# Designing a minibinder against a YdcF family protein

The target is a YdcF family protein from Propionibacteriales.

Target sequence: MLVLGCPADRHGWPSAMQRWRVDLAAAAAGPDTTWVFSGYRGEAETMAADARRRHDVAPGRIVLETTASTTWENVAFGAPPIPAGARVGIVSDPWHASRAVAYWRMQFPERADEVRAVGALAWRHPILGAEAGVYEVVLRLLRRRPVVSRR

Starting binder: QPSPSPYAIYQYFNDNGKISKLIVKKFSPDNGAKEALKILREIKENYKFTDEGRKELEEAIKRVEKEQ

Predicted complex (target, then binder):
Amino acid sequence: MLVLGCPADRHGWPSAMQRWRVDLAAAAAGPDTTWVFSGYRGEAETMAADARRRHDVAPGRIVLETTASTTWENVAFGAPPIPAGARVGIVSDPWHASRAVAYWRMQFPERADEVRAVGALAWRHPILGAEAGVYEVVLRLLRRRPVVSRR
Amino acid sequence: QPSPSPYAIYQYFNDNGKISKLIVKKFSPDNGAKEALKILREIKENYKFTDEGRKELEEAIKRVEKEQ
Repeated sequence: MLVLGCPADRHGWPSAMQRWRVDLAAAAAGPDTTWVFSGYRGEAETMAADARRRHDVAPGRIVLETTASTTWENVAFGAPPIPAGARVGIVSDPWHASRAVAYWRMQFPERADEVRAVGALAWRHPILGAEAGVYEVVLRLLRRRPVVSRR
Repeated sequence: QPSPSPYAIYQYFNDNGKISKLIVKKFSPDNGAKEALKILREIKENYKFTDEGRKELEEAIKRVEKEQ
């Protein structure tokens, strides 16, 4: 999987959007899934730490890519760690994930069939499943000092 | 098309959470060595390394310094 970065909170803790992306990735992950976290300014690191803490993702399953600052770069830098022939799930919000899929197909036309947006239907109904817990965490993080989610 | 950053930095981990492999790849001829070095030095300070991971970090720093 390729999990797209977004800002952490102002104190470096996982933001609501970051936690939600990690939850989507965890729901789609199998036991052999490699998690590529892509994003600069600590975005990749914060999401990876959240995946390890809340979903027990083994460190050996994690690859960090820490310099991408745009979606174009997330795709360009995030694809090389993923072996050709692997099925690739791009994890973000639905519009962002769809744009990233398009960018993947432009940059890697020979791998165009390997990619899909993860959780597009779940985005339309983010309240379903374990959503109440995620939603409460988001509300608490947004209301707790020093928690501010933005982008 | 937007231009990518000059460098991508990849970190791989062993099961104990130490960096076991580190790769720096240049994606464009643009100068970005100072920013890449800043990130590499932050990684050096914030993570623990296997012997091989540390060697790869130091080699990466040397390579990027030559492009400064």

All structures and binding outcomes here are computed predictions, with no affinity measurements behind them.

## P2Q, I39H and Y47R

This candidate is predicted to bind better and becomes the working design. In the binder's helix, I39 only grazes target T66 and T67, whereas H39 rests against T66 and hydrogen-bonds to it. A polar ring suits a threonine neighbour and may explain the gain, though no mutation is tested alone. Binder loop residues 2 and 47 remain marginal contacts.

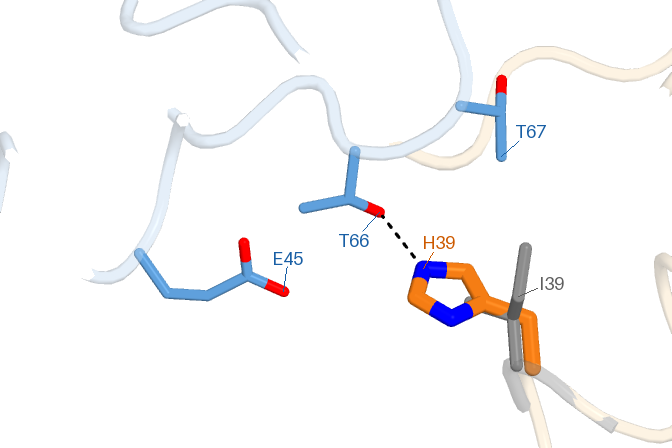
I39H near target E45, T66 and T67, with the old side chain gray, the new one orange and target residues blue. Throughout, dashed lines are the polar contacts of just the one model drawn; the text counts only contacts that most of the models share.

## A8L, D15E and F27Y

Predicted binding improves, and all three mutations join the working design. On the binder's first strand, L8 offers target F77 more hydrophobic surface than alanine. Binder loop residue Y27 also meets F77, and trades target A76 for T67, while E15 stays peripheral. Binder Q2, though unchanged, now settles against target Y40 and hydrogen-bonds with R41, so some benefit may be indirect.

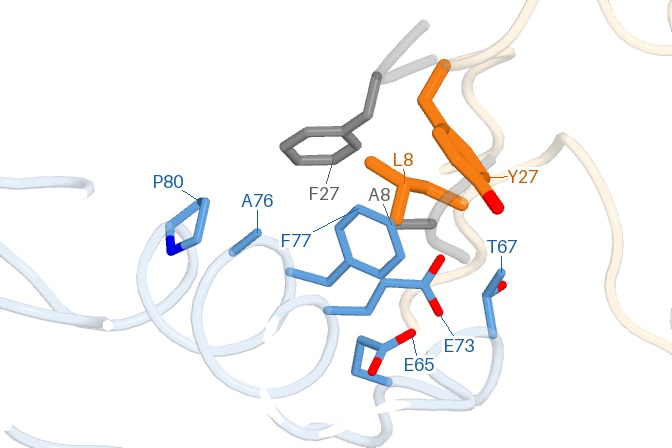
F27Y and A8L beside target T67, A76 and F77.

## L8P, Y10N and Y27R

The candidate is predicted to bind much worse. Binder Y10 lies against target E65, F77 and P81 and hydrogen-bonds to the F77 backbone; the small N10 only brushes this patch. Binder P8 and R27 still reach F77, but proline lacks a backbone NH and may distort the strand. Binder Q2 also loses target R41.

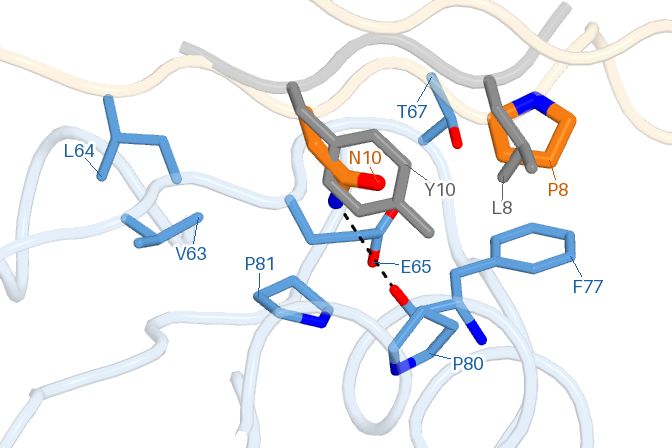
Y10N and L8P near target E65, F77 and P81.

## Y12M, E15D and H39S

Together these are predicted to bind worse. Binder M12 keeps the tyrosine's contact with target V63, and D15 remains at the margin. The clearest loss is at binder position 39, where serine, probably too short, gives up histidine's contact and hydrogen bond with target T66.

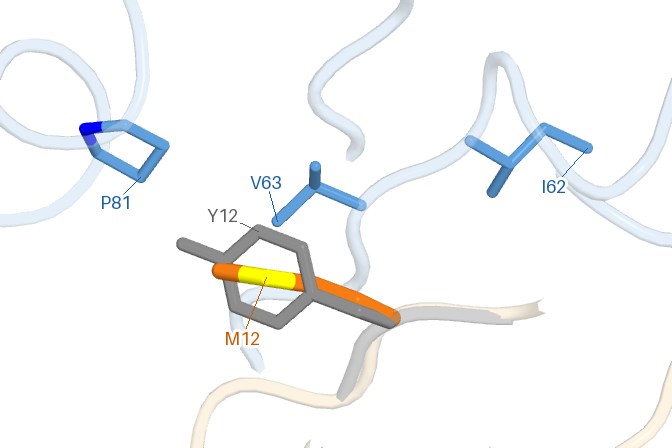
Y12M beside target I62, V63 and P81.

## S5R, L8I and Y12F

Predicted binding is worse here. Binder R5 reaches target Y40 and T67, I8 adds target E65 to its F77 contact, and F12 retains target V63. However, binder Q2 loses Y40 and its hydrogen bonds with target R41. The long arginine may displace Q2, trading specific bonds for less useful contact.

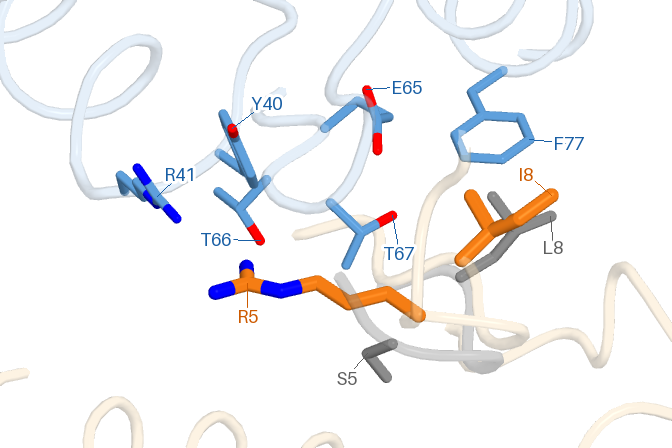
L8I and S5R near target Y40, R41, E65 and F77.

## Y7S, Q11I and E15Y

This combination is predicted to bind much worse, and the model cannot place it reliably. In the working design, binder Y7 and Q11 hydrogen-bond through their backbones to target T67 and L64. Serine and isoleucine could in principle do the same, and binder E15 contributes little contact, so the old contacts do not explain the result.

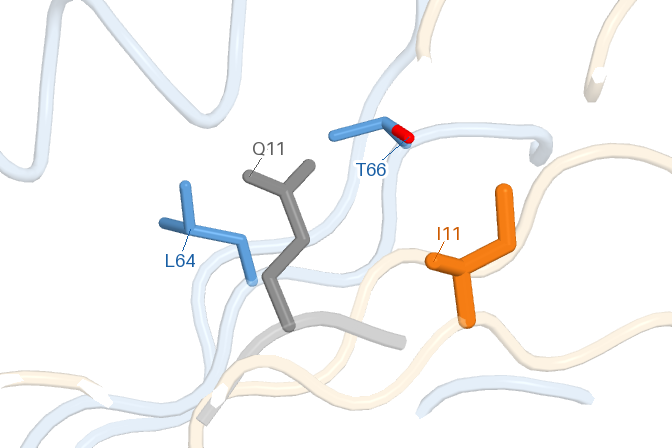
Q11I near target L64 and T66, with the variant laid onto the earlier design's pose.

## Q2E, Y7Q and H39F

Much worse binding is predicted, with no dependable placement on the target. Binder Q2 hydrogen-bonds to the backbone of target R41 and T66; glutamate has the same shape but lacks the amide's donor group. Phenylalanine likewise cannot make the hydrogen bond from binder H39 to T66. Either loss could matter, as could replacing binder Y7.

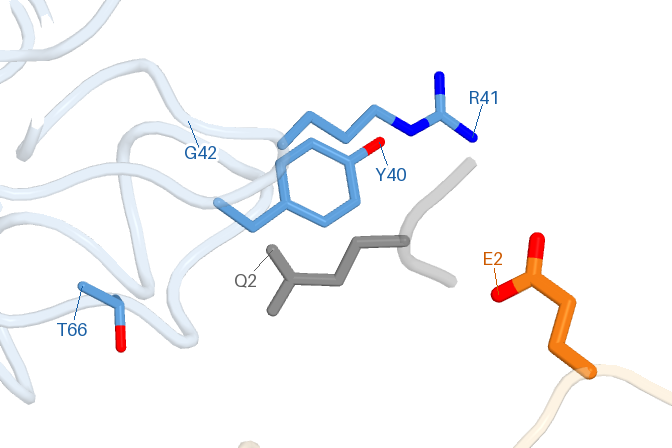
Q2E near target Y40, R41 and T66, with the variant laid onto the earlier design's pose.

## L8K, Y12V and R47K

The candidate is predicted to bind much worse, and its position is uncertain. Binder L8 and Y12 normally cover the hydrophobic target residues F77 and V63. Lysine would bring a charge to the first and valine less bulk to the second, both plausible costs. R47K conserves charge at a marginal site.

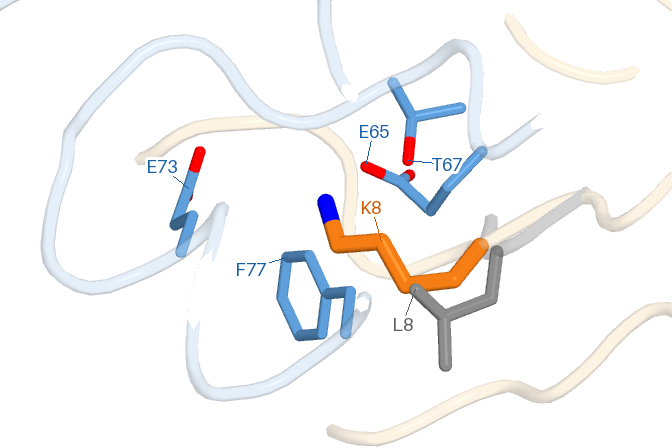
L8K near target E65, E73 and F77.

## F13I, Y27M and R47Q

These mutations give much worse predicted binding. Binder F13 spans target P59, I62 and L64, whereas I13 loses L64. Binder M27 keeps target F77 but loses T67, and Q47 remains peripheral. New backbone hydrogen bonds to target I62 and G60 apparently cannot offset the lost aromatic coverage and the loosening of binder Q2.

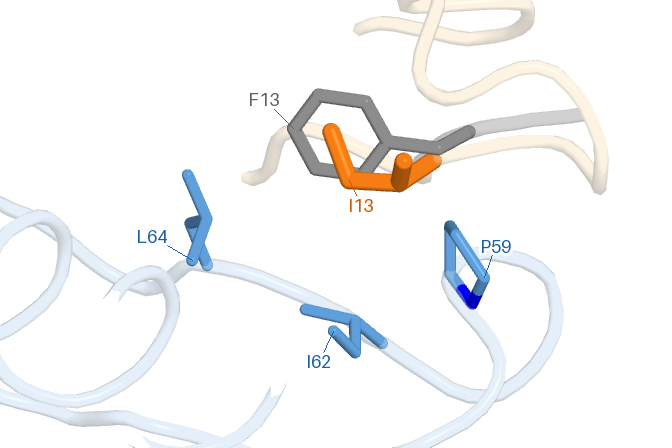
F13I beside target P59, I62 and L64.

## Q1Y, F13A and E15R

Predicted binding is much worse, and the binder docks differently. Binder A13 leaves the phenylalanine's patch to touch target P81 and pair its backbone with L64. Binder R15 moves onto target F77, while Y1 makes only faint contact. The shift suggests that a large side chain at binder position 13 helps keep the strand in register.

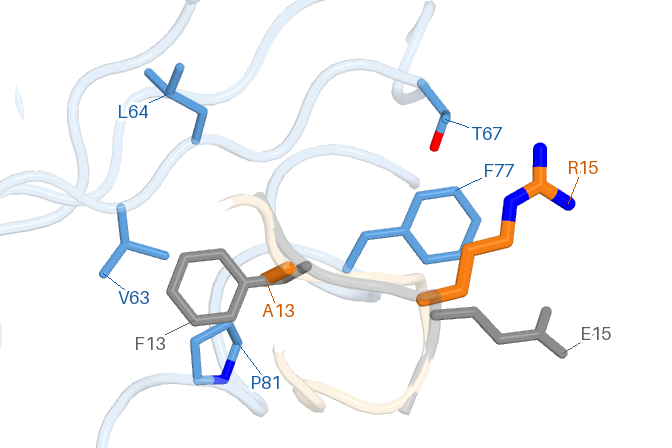
F13A and E15R near target L64, F77 and P81, with the old binder laid onto the new pose.

## L8A, Y27F and R47Y

Restoring these starting residues is predicted to make binding worse. Binder A8 and F27 still touch target F77, but F27 swaps target T67 for A76, and Y47 stays marginal. Binder Q2 loses target R41. This largely mirrors the earlier gain, suggesting that binder L8 and Y27 help seat the N-terminal loop.

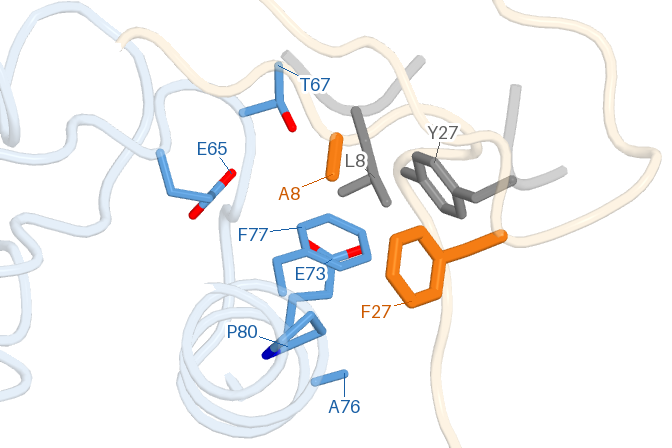
Y27F and L8A near target T67, A76 and F77.

## Q2P, L8A and R47E

This candidate is also predicted to bind worse. Proline cannot reproduce binder Q2's hydrogen bonds, and the N-terminal loop moves from target Y40 and R41 to W72, E73 and F77, much as in the starting design. That arrangement seems less favorable. Binder A8 retains F77, while E47 drifts clear, perhaps repelled by target E45.

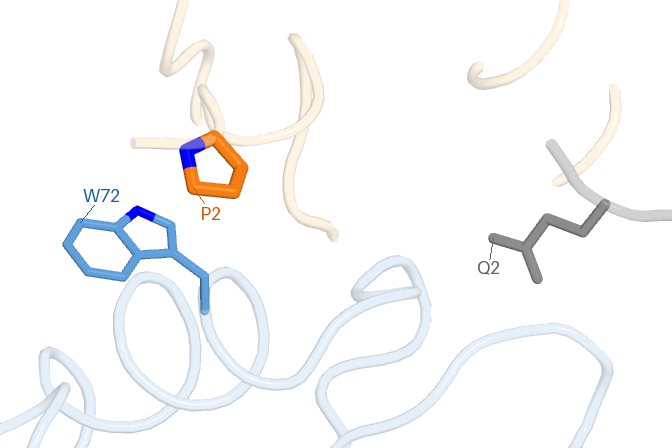
Q2P beside target W72, with the old binder laid onto the new pose.

## I9Y, Y10W and R47N

The prediction is for much worse binding, without a trustworthy docked structure. Binder I9 forms backbone hydrogen bonds with target T66 and T67, and binder Y10 fits against target F77 and P81. Enlarging both may crowd the strand pairing, and tryptophan also lacks tyrosine's hydroxyl. Binder residue 47 has little contact to lose.

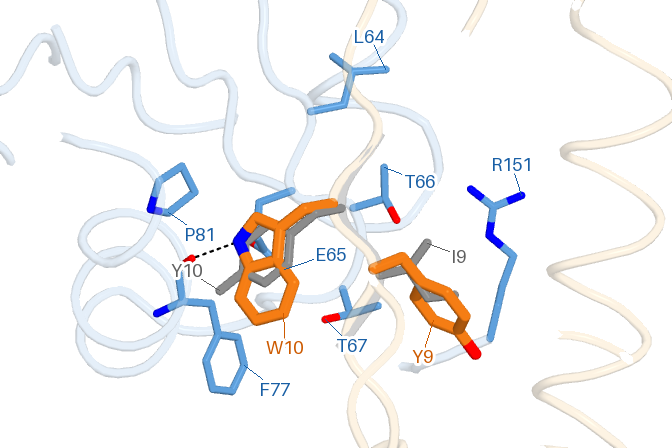
Y10W and I9Y near target T66, T67, F77 and P81.

## Y10N, Y12K and R47Q

Binding is predicted to be worse. This time binder N10 keeps target P81 and the hydrogen bond to the F77 backbone, though it loses the ring's broader coverage. Binder K12 still meets target V63, and Q47 disengages. The drop is smaller than when Y10N accompanies L8P and Y27R, so Y10N alone is unlikely to explain that earlier result.

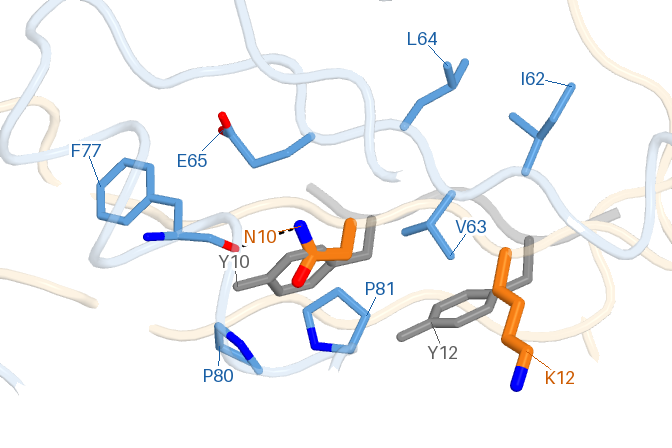
Y10N and Y12K near target V63, F77 and P81.

## Q2H, Y7L and Y10M

These changes are predicted to bind much worse. Binder L7 preserves the backbone bond to target T67, but H2 loses glutamine's hydrogen bonds and only skims target Y40 and T70. Binder M10 keeps target E65 and P81 yet loses F77, having neither ring nor hydroxyl. Weakening both sites at once may account for the large drop.

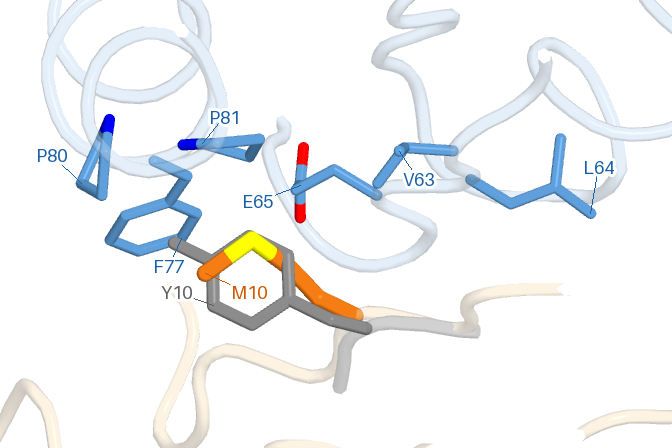
Y10M near target E65, F77 and P81.

## Q2P, L8A and Q11R

The candidate is predicted to bind worse. Binder R11 keeps its backbone pairing with target L64 and adds a salt bridge to target E45. Meanwhile, binder P2 makes no lasting contact and A8 offers target F77 a smaller side chain. Those losses may mask a useful salt bridge, but Q11R is never tested alone.

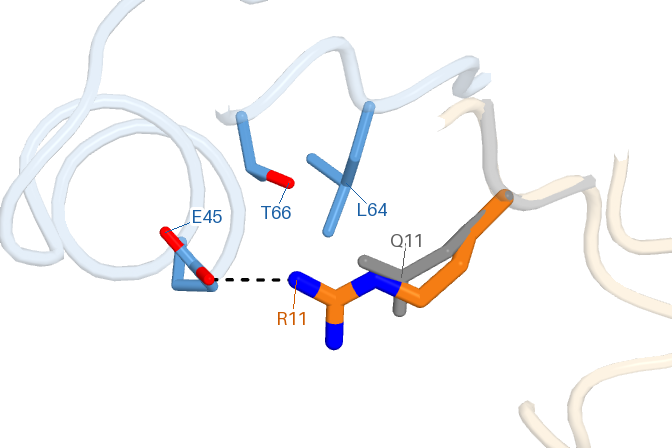
Q11R beside target E45, L64 and T66.

## The resulting design

The best design carries P2Q, A8L, D15E, F27Y, I39H and Y47R. It is predicted to bind much better than the starting binder, with a confidently modelled interface.

Final binder: QQSPSPYLIYQYFNENGKISKLIVKKYSPDNGAKEALKHLREIKENRKFTDEGRKELEEAIKRVEKEQ

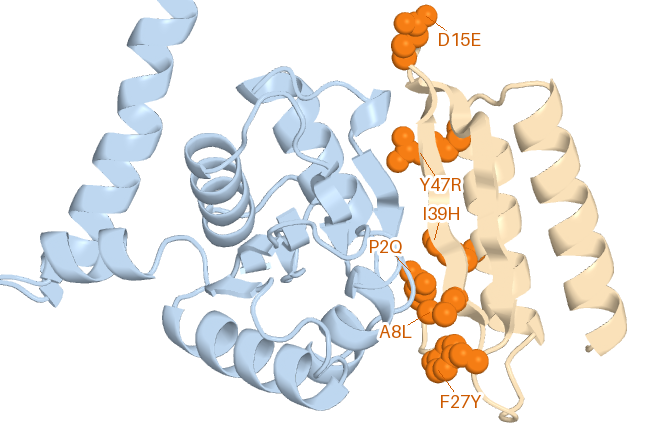
The final complex, with the target pale blue, the binder pale orange and side chains that differ from the start as orange spheres.

## What this target wants

The predictions favor a binder strand running along target L64 to T67, held by backbone hydrogen bonds from binder positions 7, 9 and 11. They also favor substantial hydrophobic side chains around it: binder L8, Y10 and Y27 around target F77, Y12 on target V63, and F13 across target P59, I62 and L64. At binder position 10, tyrosine supplies both a covering ring and a hydrogen bond.

Polar contacts complete the favored interface, with binder Q2 bonding to the backbone of target R41 and T66, and binder H39 to T66. Binder positions 15 and 47 touch the target too lightly to show clear preferences.

Since mutations always come in groups, the cautions are inferences. The predictions argue against proline or lysine at binder position 8, extra bulk at 9 and 10, smaller residues at 10 and 13, and losing the hydrogen bonds at 2 and 39, even when new contacts appear elsewhere.